Q: The target is the arginine regulator, with this sequence: MNKIESRHRLIRSLIMEKKVHTQQELQELLEANGVIVTQSTLSRDMKALNLVKVTENNISYYVINSIAPSRWEKRLRFYMEDALIMLRPVQNQVVMKTLPGLAQSFGAILDALELPQIVATVCGDDVCLIICEDNPSAIECFDKLKEFAPPFFFSK

The starting design is a 68-residue minibinder: GQEALARRLEALSAAFGRRYFPDDPGNDPAAVRRREQAERLERLVEYLAGEQDYAEAIYVMSNFMPSN

Modelled complex:
């Protein structure tokens, strides 16, 4: 087990066991458990683990923000809201129609997200053809992409 | 750098506005549809500019304009 993975596991455990209010407090808890790190190393660890401070009843403490979207997930949400025209599964593919000129931007975002259901994309001017391994994979991809679109887009 | 790209985007946005939001707009369905799409694109460009991704904002706006 490498040192970084061991340290991250310990940080997660400490954060889940008690409300930790400051980075100094977290460093002290790590030291009490036999792990000595600099403040700069700990700051990088906290960013890698997506620790954020929340405030509850005027008390601030760290939590793991496991639901925070990545930069690319956030970008996909904005593009889906403002630039998506149509999204539909067709056999082993998902067909995405976009505003004129934006299909390649969607393709780049999908590439950055590295969704496991996507084999490749072929993008023209206003159509992005998302190729999946088989029909079930295309349905999974479609369902995943729906999570990024406004709910009304698929309502009947 | 970033300042030059921001000025480029400002100039492009002005040209975009003149093309899609003229003082006397047409009422035919295609013109109305394209104007509505242009409004959506402007919201997206606002987001990209807010992230200081001026290059991407210029890219998507330029691609939209010459689509025909």
């Amino acid at each position: 087990m490498n040192k970084i993975e061991s340290r991250h596991r310990l940080i997660r455990s400490l954060i889940m066991e008690k409300k930790v209010h400051t980075q100094q407090e977290l460093q002290e808890l790590l030291e009490a458990n036999g792990v000595i790190v600099t403040q700069s190393t700990l700051s990088r660890d906290m960013k890698a683990l997506n620790l954020v401070k929340v405030t509850e009843n005027n008390i601030s403490y760290y939590v793991i923000n496991s639901i925070a979207p990545s930069r690319w997930e956030k970008r996909l949400r904005f593009y889906m809201e403002d630039a998506l025209i149509m999204l539909r599964p067709v056999q082993n593919q998902v067909v995405m129609k976009t505003l004129p000129g934006l299909a390649q931007s969607f393709g780049a975002i999908l590439d950055a997200l590295e969704l496991p259901q996507i084999v490749a994309t072929v993008c023209g001017d206003d159509v992005c053809l998302i190729i999946c391994e088989d029909n079930p994979s295309a349905i999974e991809c479609f369902d995943k992409l729906k999570e990024f679109a406004p709910p009304f887009f698929f309502s009947k | 750098g970033q300042e030059a790209l921001a000025r480029r985007l400002e100039a492009l946005s002005a040209a975009f506005g003149r093309r899609y939001f003229p003082d006397d707009p047409g009422n035919d369905p295609a013109a109305v549809r394209r104007r509505e799409q242009a409004e959506r694109l402007e919201r997206l460009v606002e987001y990209l500019a807010g992230e200081q991704d001026y290059a991407e904002a210029i890219y998507v706006m330029s691609n939209f304009m010459p689509s025909n």

A: Every structure described here, and every gain, loss or lack of change, is a computational estimate rather than a measurement.

Q: What does G1S+G17A do to the binder?

A: It scores above the starting design and becomes the parent sequence. Neither position touches the target consistently, before or after, so contacts do not explain the gain. Alanine favors helices more than glycine does, so A17 may steady helix 1, but the two mutations are not tested separately.

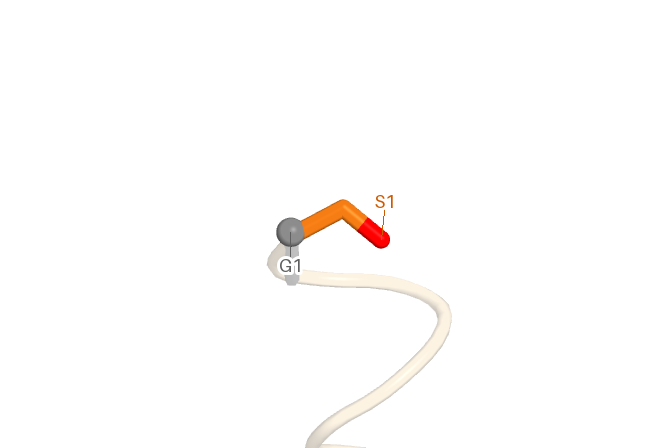
G1S is shown with no target residue close enough to draw; in close-ups, old side chains are gray, new ones orange and target residues blue. In every panel, a dashed line is a polar contact in that particular model; the text follows the consensus of the predictions, so the two can differ.

Q: How does R40W+L41A+Y59G compare with that parent sequence?

A: It scores far below it and is dropped. In helix 2, R40 hydrogen-bonds to the backbone of the target's D82 and L84; tryptophan rests against D82 and I85 without those bonds. L41 lies against the target's L99 and L102, whereas alanine only grazes L99. Glycine removes Y59's light contact with the target's Q104 and S105. Polar anchoring and hydrophobic contact weaken together, so the blame cannot be divided.

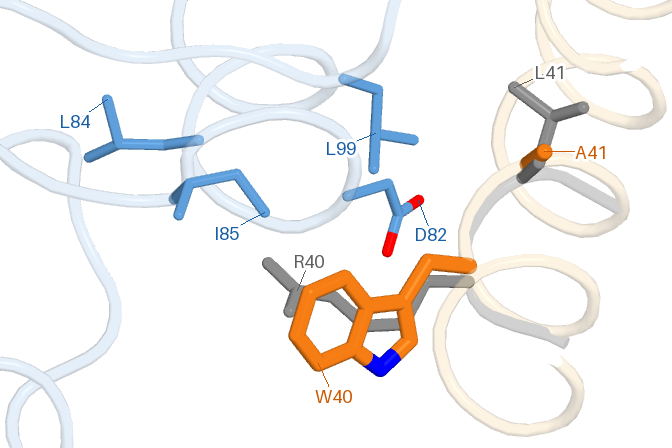
R40W and L41A are shown with the target's D82, L84, I85 and L99.

Q: And L44F+Y47L+L48K, further along helix 2?

A: This variant underperforms badly in silico, and the parent sequence stays. The original residues cover the target's R75, F78 and Y79, with L44 against both aromatic rings. No reliable bound structure emerges for the variant. Extra bulk at 44, a lost ring at 47 and a charge at 48 could each disturb that fit.

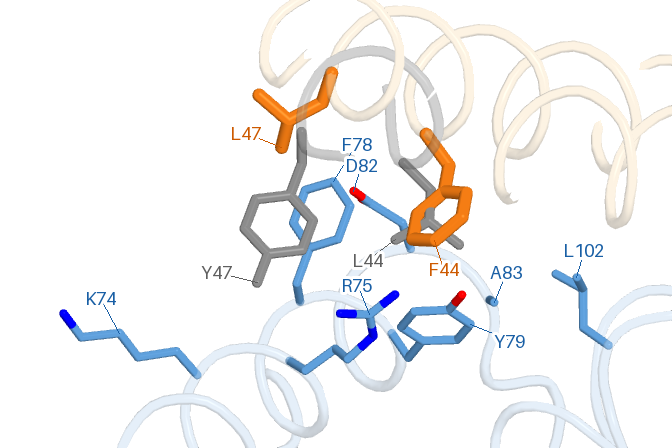
L44F and Y47L appear beside the target's R75, F78 and Y79.

Q: What happens with R34K+R43Y+F64Y?

A: By the model, it is much less likely to bind, so it is discarded. Position 34 makes no lasting contact either way. Tyrosine at 43 trades a salt bridge with the target's D82 for contacts with its R44, D45 and F78. In helix 3, Y64 loses F64's hold on the target's L99 and P100. The binder's R40 and N63 also lose hydrogen bonds to the target backbone, suggesting a shifted pose.

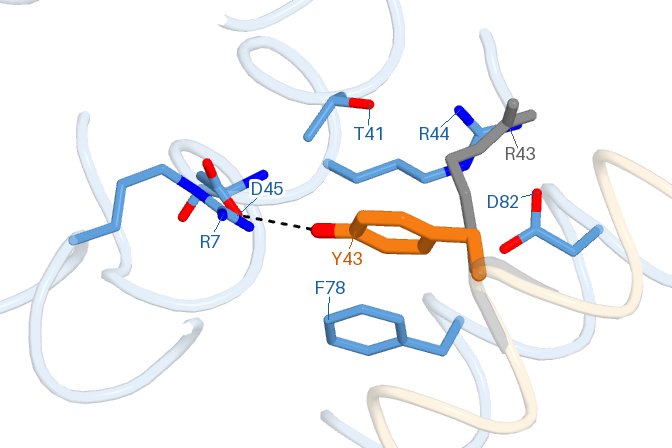
R43Y is shown among target residues including R44, D45, F78 and D82.

Q: What about E56M+F64M, both in helix 3?

A: The pair scores well below the parent sequence and is not kept. E56 hydrogen-bonds to the target's Y79 and S105, while methionine, a poor hydrogen-bond partner, only brushes R75 and Y79. M64 scarcely reaches the target's P100. The binder's R40 gains a bond to the target's E81 backbone, but L48 and V60 leave the target's Y79, so the interface appears looser overall.

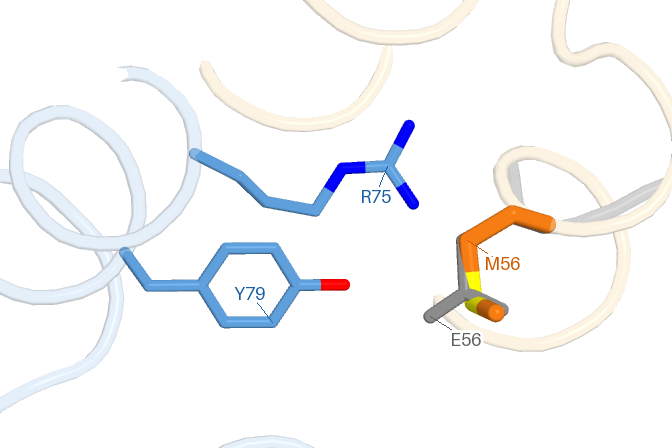
E56M is shown next to the target's R75 and Y79.

Q: Where does R43E+E56D land?

A: Below the parent sequence, which remains in place. Glutamate at 43 replaces the salt bridge to the target's D82 with a faint contact between like charges. The shorter D56 pairs with the target's R75 instead of bonding to Y79 and S105. That pairing, and new contacts from the binder's L44 to the target's D82, apparently do not make up the loss.

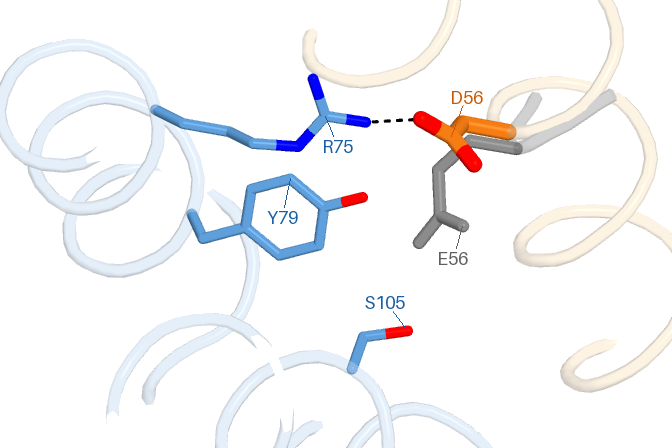
E56D appears with the target's R75, Y79 and S105.

Q: The next step is R43A+L44F. How does it do?

A: It heavily underperforms in silico and is set aside. The model cannot place it with confidence. Alanine cannot form R43's salt bridge with the target's D82, and phenylalanine may crowd F78 and Y79. Both variants containing L44F lose a dependable pose, though each carries other mutations.

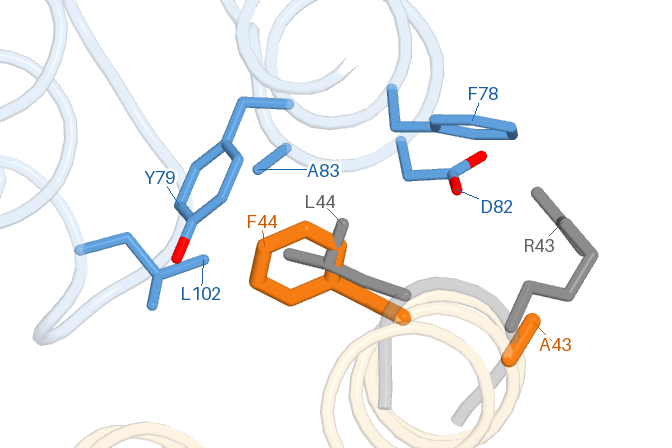
R43A and L44F are shown near the target's F78, Y79 and D82.

Q: What comes of R34Y+L48N?

A: It scores far below the parent sequence and goes no further. Its placement on the target is uncertain. R34 has no regular contact to lose, which makes L48N the likelier cause: a small polar amide replaces a leucine lying against the target's Y79 ring.

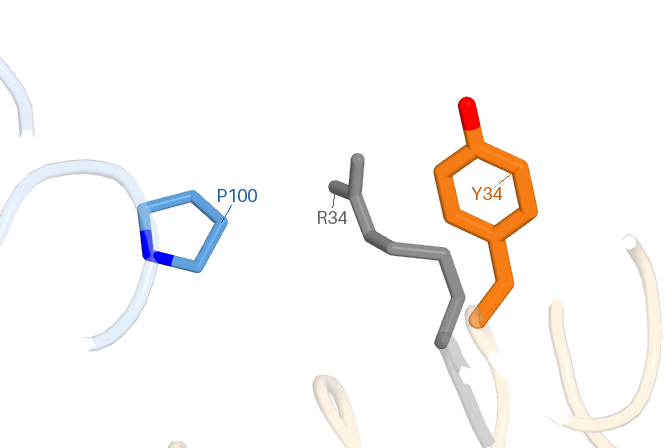
R34Y, overlaid on the parent sequence's pose, is shown with the target's P100.

Q: And P25A+D28S+P66R?

A: This one outperforms the parent sequence in silico and takes its place. None of these positions holds a steady contact before or after. The difference appears at the binder's C-terminus, where S67 and N68 now rest on the target's P100 and S67 hydrogen-bonds to its D125. Proline disrupts helices, so removing it at 66 may let the end of helix 3 settle there, although the loop mutations at 25 and 28 could also contribute.

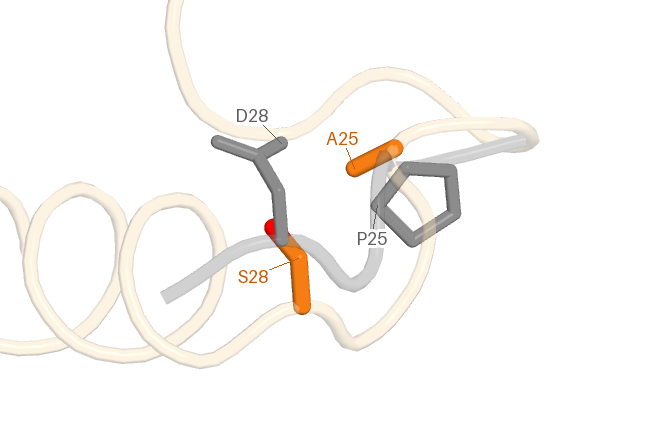
P25A and D28S are shown, with no target residue near enough to draw.

Q: How does L48K+V60G+F64W fare against the new parent sequence?

A: The model makes it far less likely to bind, and it is dropped. No trustworthy pose results. In the parent sequence, L48 and V60 share the target's Y79, V60 also meets L102, and F64 covers L99 and P100. Adding charge, removing a side chain and enlarging a ring plausibly spoil this hydrophobic surface.

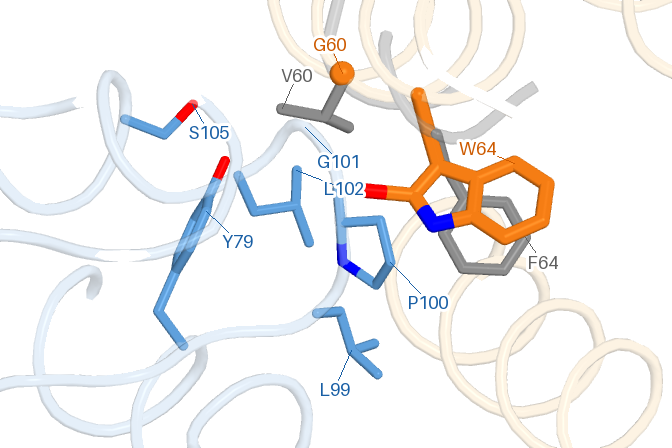
V60G and F64W appear with the target's Y79, L99, P100 and L102.

Q: What is the effect of L44Q+E51M?

A: It scores much lower than the parent sequence, which stands. The bound arrangement is unresolved. Glutamine puts a polar group where L44 meets the target's F78 and Y79, and methionine cannot keep the salt bridge that E51, in helix 2, makes with the target's R75. Either could matter.

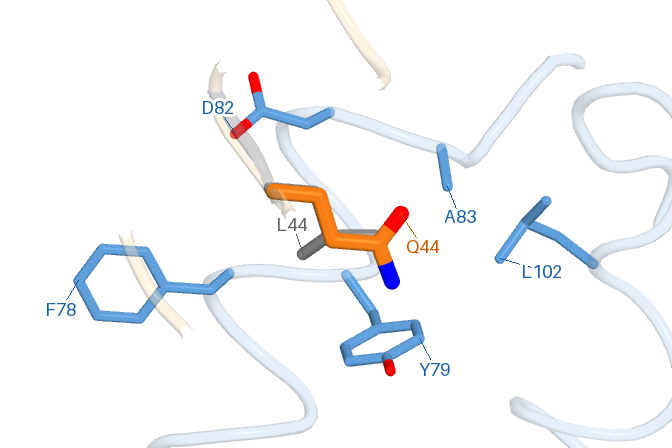
L44Q, overlaid on the parent sequence's pose, is shown near the target's F78 and Y79.

Q: What about E51N+F64R?

A: It underperforms by a wide margin in silico and is not carried forward. The model finds no convincing complex. Asparagine lacks the charge to pair with the target's R75, while arginine brings a charge to the nonpolar L99 and P100, probably a poor substitute for phenylalanine.

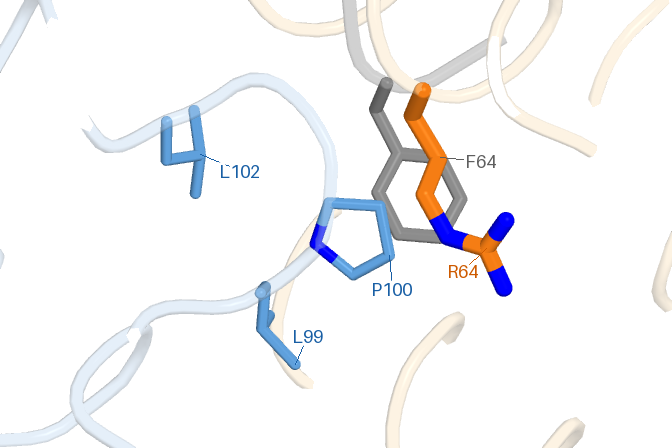
F64R is shown with the target's L99, P100 and L102.

Q: How does R43Y+F64Y do on this parent sequence?

A: It scores below it and is discarded. This time Y64 stays on the target's L99 and P100, so tyrosine can fit there. Y43 again gives up the salt bridge to the target's D82, now reaching its T41 and R44, and the binder's R40 slips off the target's L99. The missing salt bridge is a reasonable suspect, though it is not isolated.

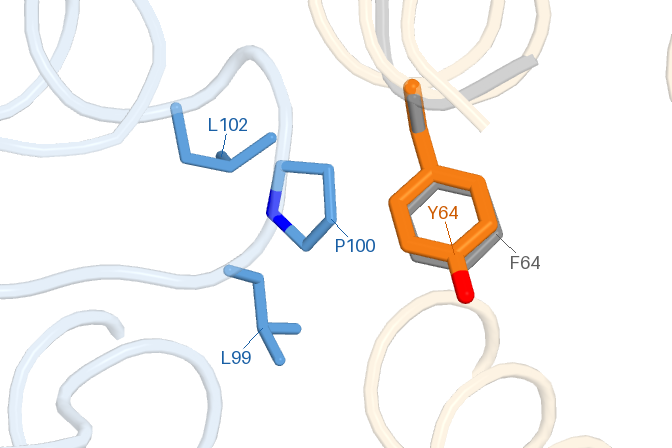
F64Y appears beside the target's L99, P100 and L102.

Q: And R40E+L48I+E51G?

A: By the model, binding is much less likely, so the parent sequence is retained. Isoleucine at 48 preserves contact with the target's Y79. E40, however, loses arginine's backbone hydrogen bonds and hardly meets the target's D82 or L99, plausibly because it repels D82. G51 gives up the target's R75, which the binder's E56 picks up, while Y59 and N63 lose their bonds to the target's Q104 and G101.

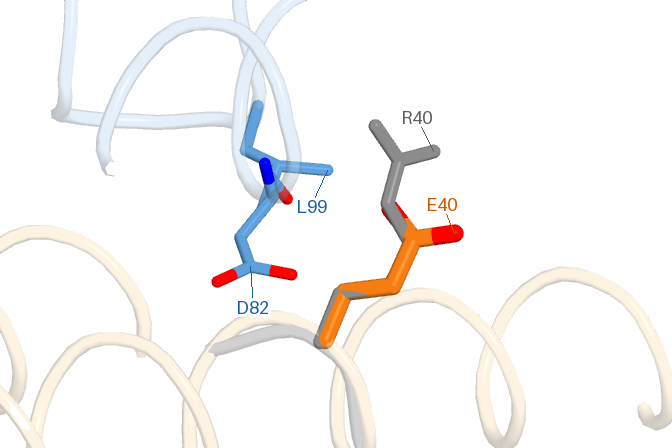
R40E is shown with the target's D82 and L99.

Q: What does L41N+L48R give?

A: A variant that scores far below the parent sequence and is left behind. It has no dependable docked structure. Leucines that touch the target's L102 and Y79 become polar or charged, likely weakening the hydrophobic face of helix 2. Arginine at 48 may also be repelled by the target's R75.

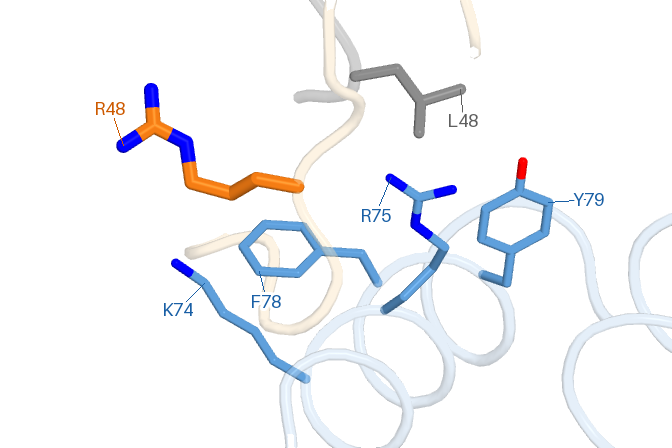
L48R, overlaid on the parent sequence's pose, appears near the target's R75, F78 and Y79.

Q: How about V60L+F64I+N68D?

A: It markedly underperforms in silico and is not adopted. L60 keeps valine's contacts with the target's Y79 and L102, but I64 loses L99 and P100, and both D68 and the binder's S67 leave P100. The end of helix 3 seems to lift away, suggesting that hydrophobicity alone is not enough at 64.

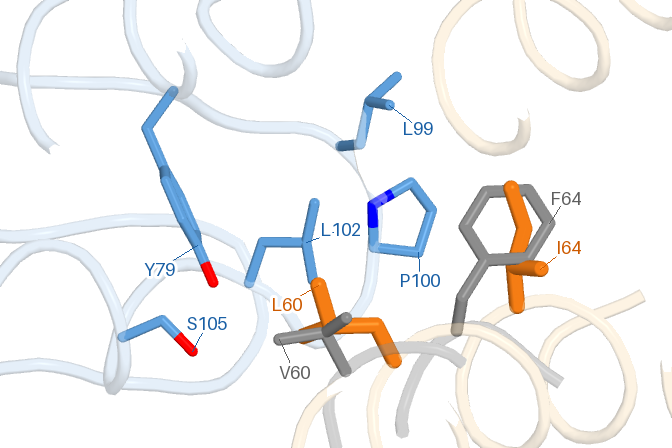
V60L and F64I are shown with the target's Y79, L99, P100 and L102.

Q: Which design is best overall?

A: The one carrying G1S+G17A+P25A+D28S+P66R, which scores far above the start and has a confidently predicted interface: SQEALARRLEALSAAFARRYFPDDAGNSPAAVRRREQAERLERLVEYLAGEQDYAEAIYVMSNFMRSN

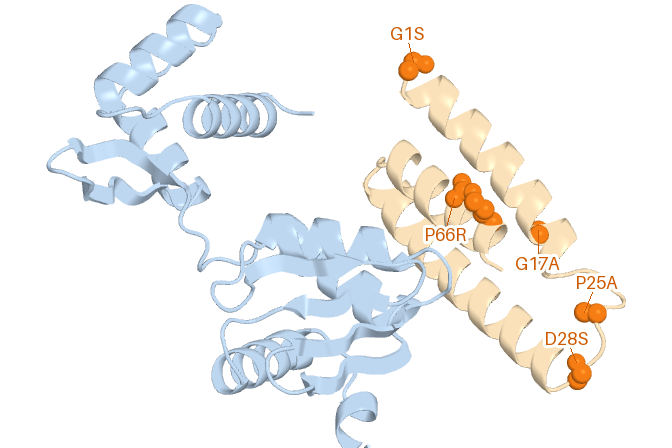
The final complex shows the target in pale blue, the binder in pale orange and side chains that differ from the start as orange spheres.

Q: What does this target want from a binder?

A: The predictions favor a hydrophobic face on helices 2 and 3: leucines at 41, 44 and 48, Y47 and V60 against the target's F78, Y79 and L102, with an aromatic ring at 64 over its L99 and P100. Isoleucine at 48, leucine at 60 and tyrosine at 64 can keep those contacts, but appear only in variants that score lower.

Around that face, they favor arginines at 40 and 43 for the target's D82 region, acidic E51 and D53 for its R75, and glutamate at 56 for its Y79 and S105. The binder's Y59 and N63 add hydrogen bonds to the target's Q104 and G101.

They disfavor polar or charged residues on the hydrophobic face, extra bulk at 44, and removing or reversing the paired charges, though mutations always come in groups, so individual effects remain inferences. The gains come from positions that do not touch the target, possibly by steadying the fold and letting the binder's C-terminus reach the target's P100 and D125.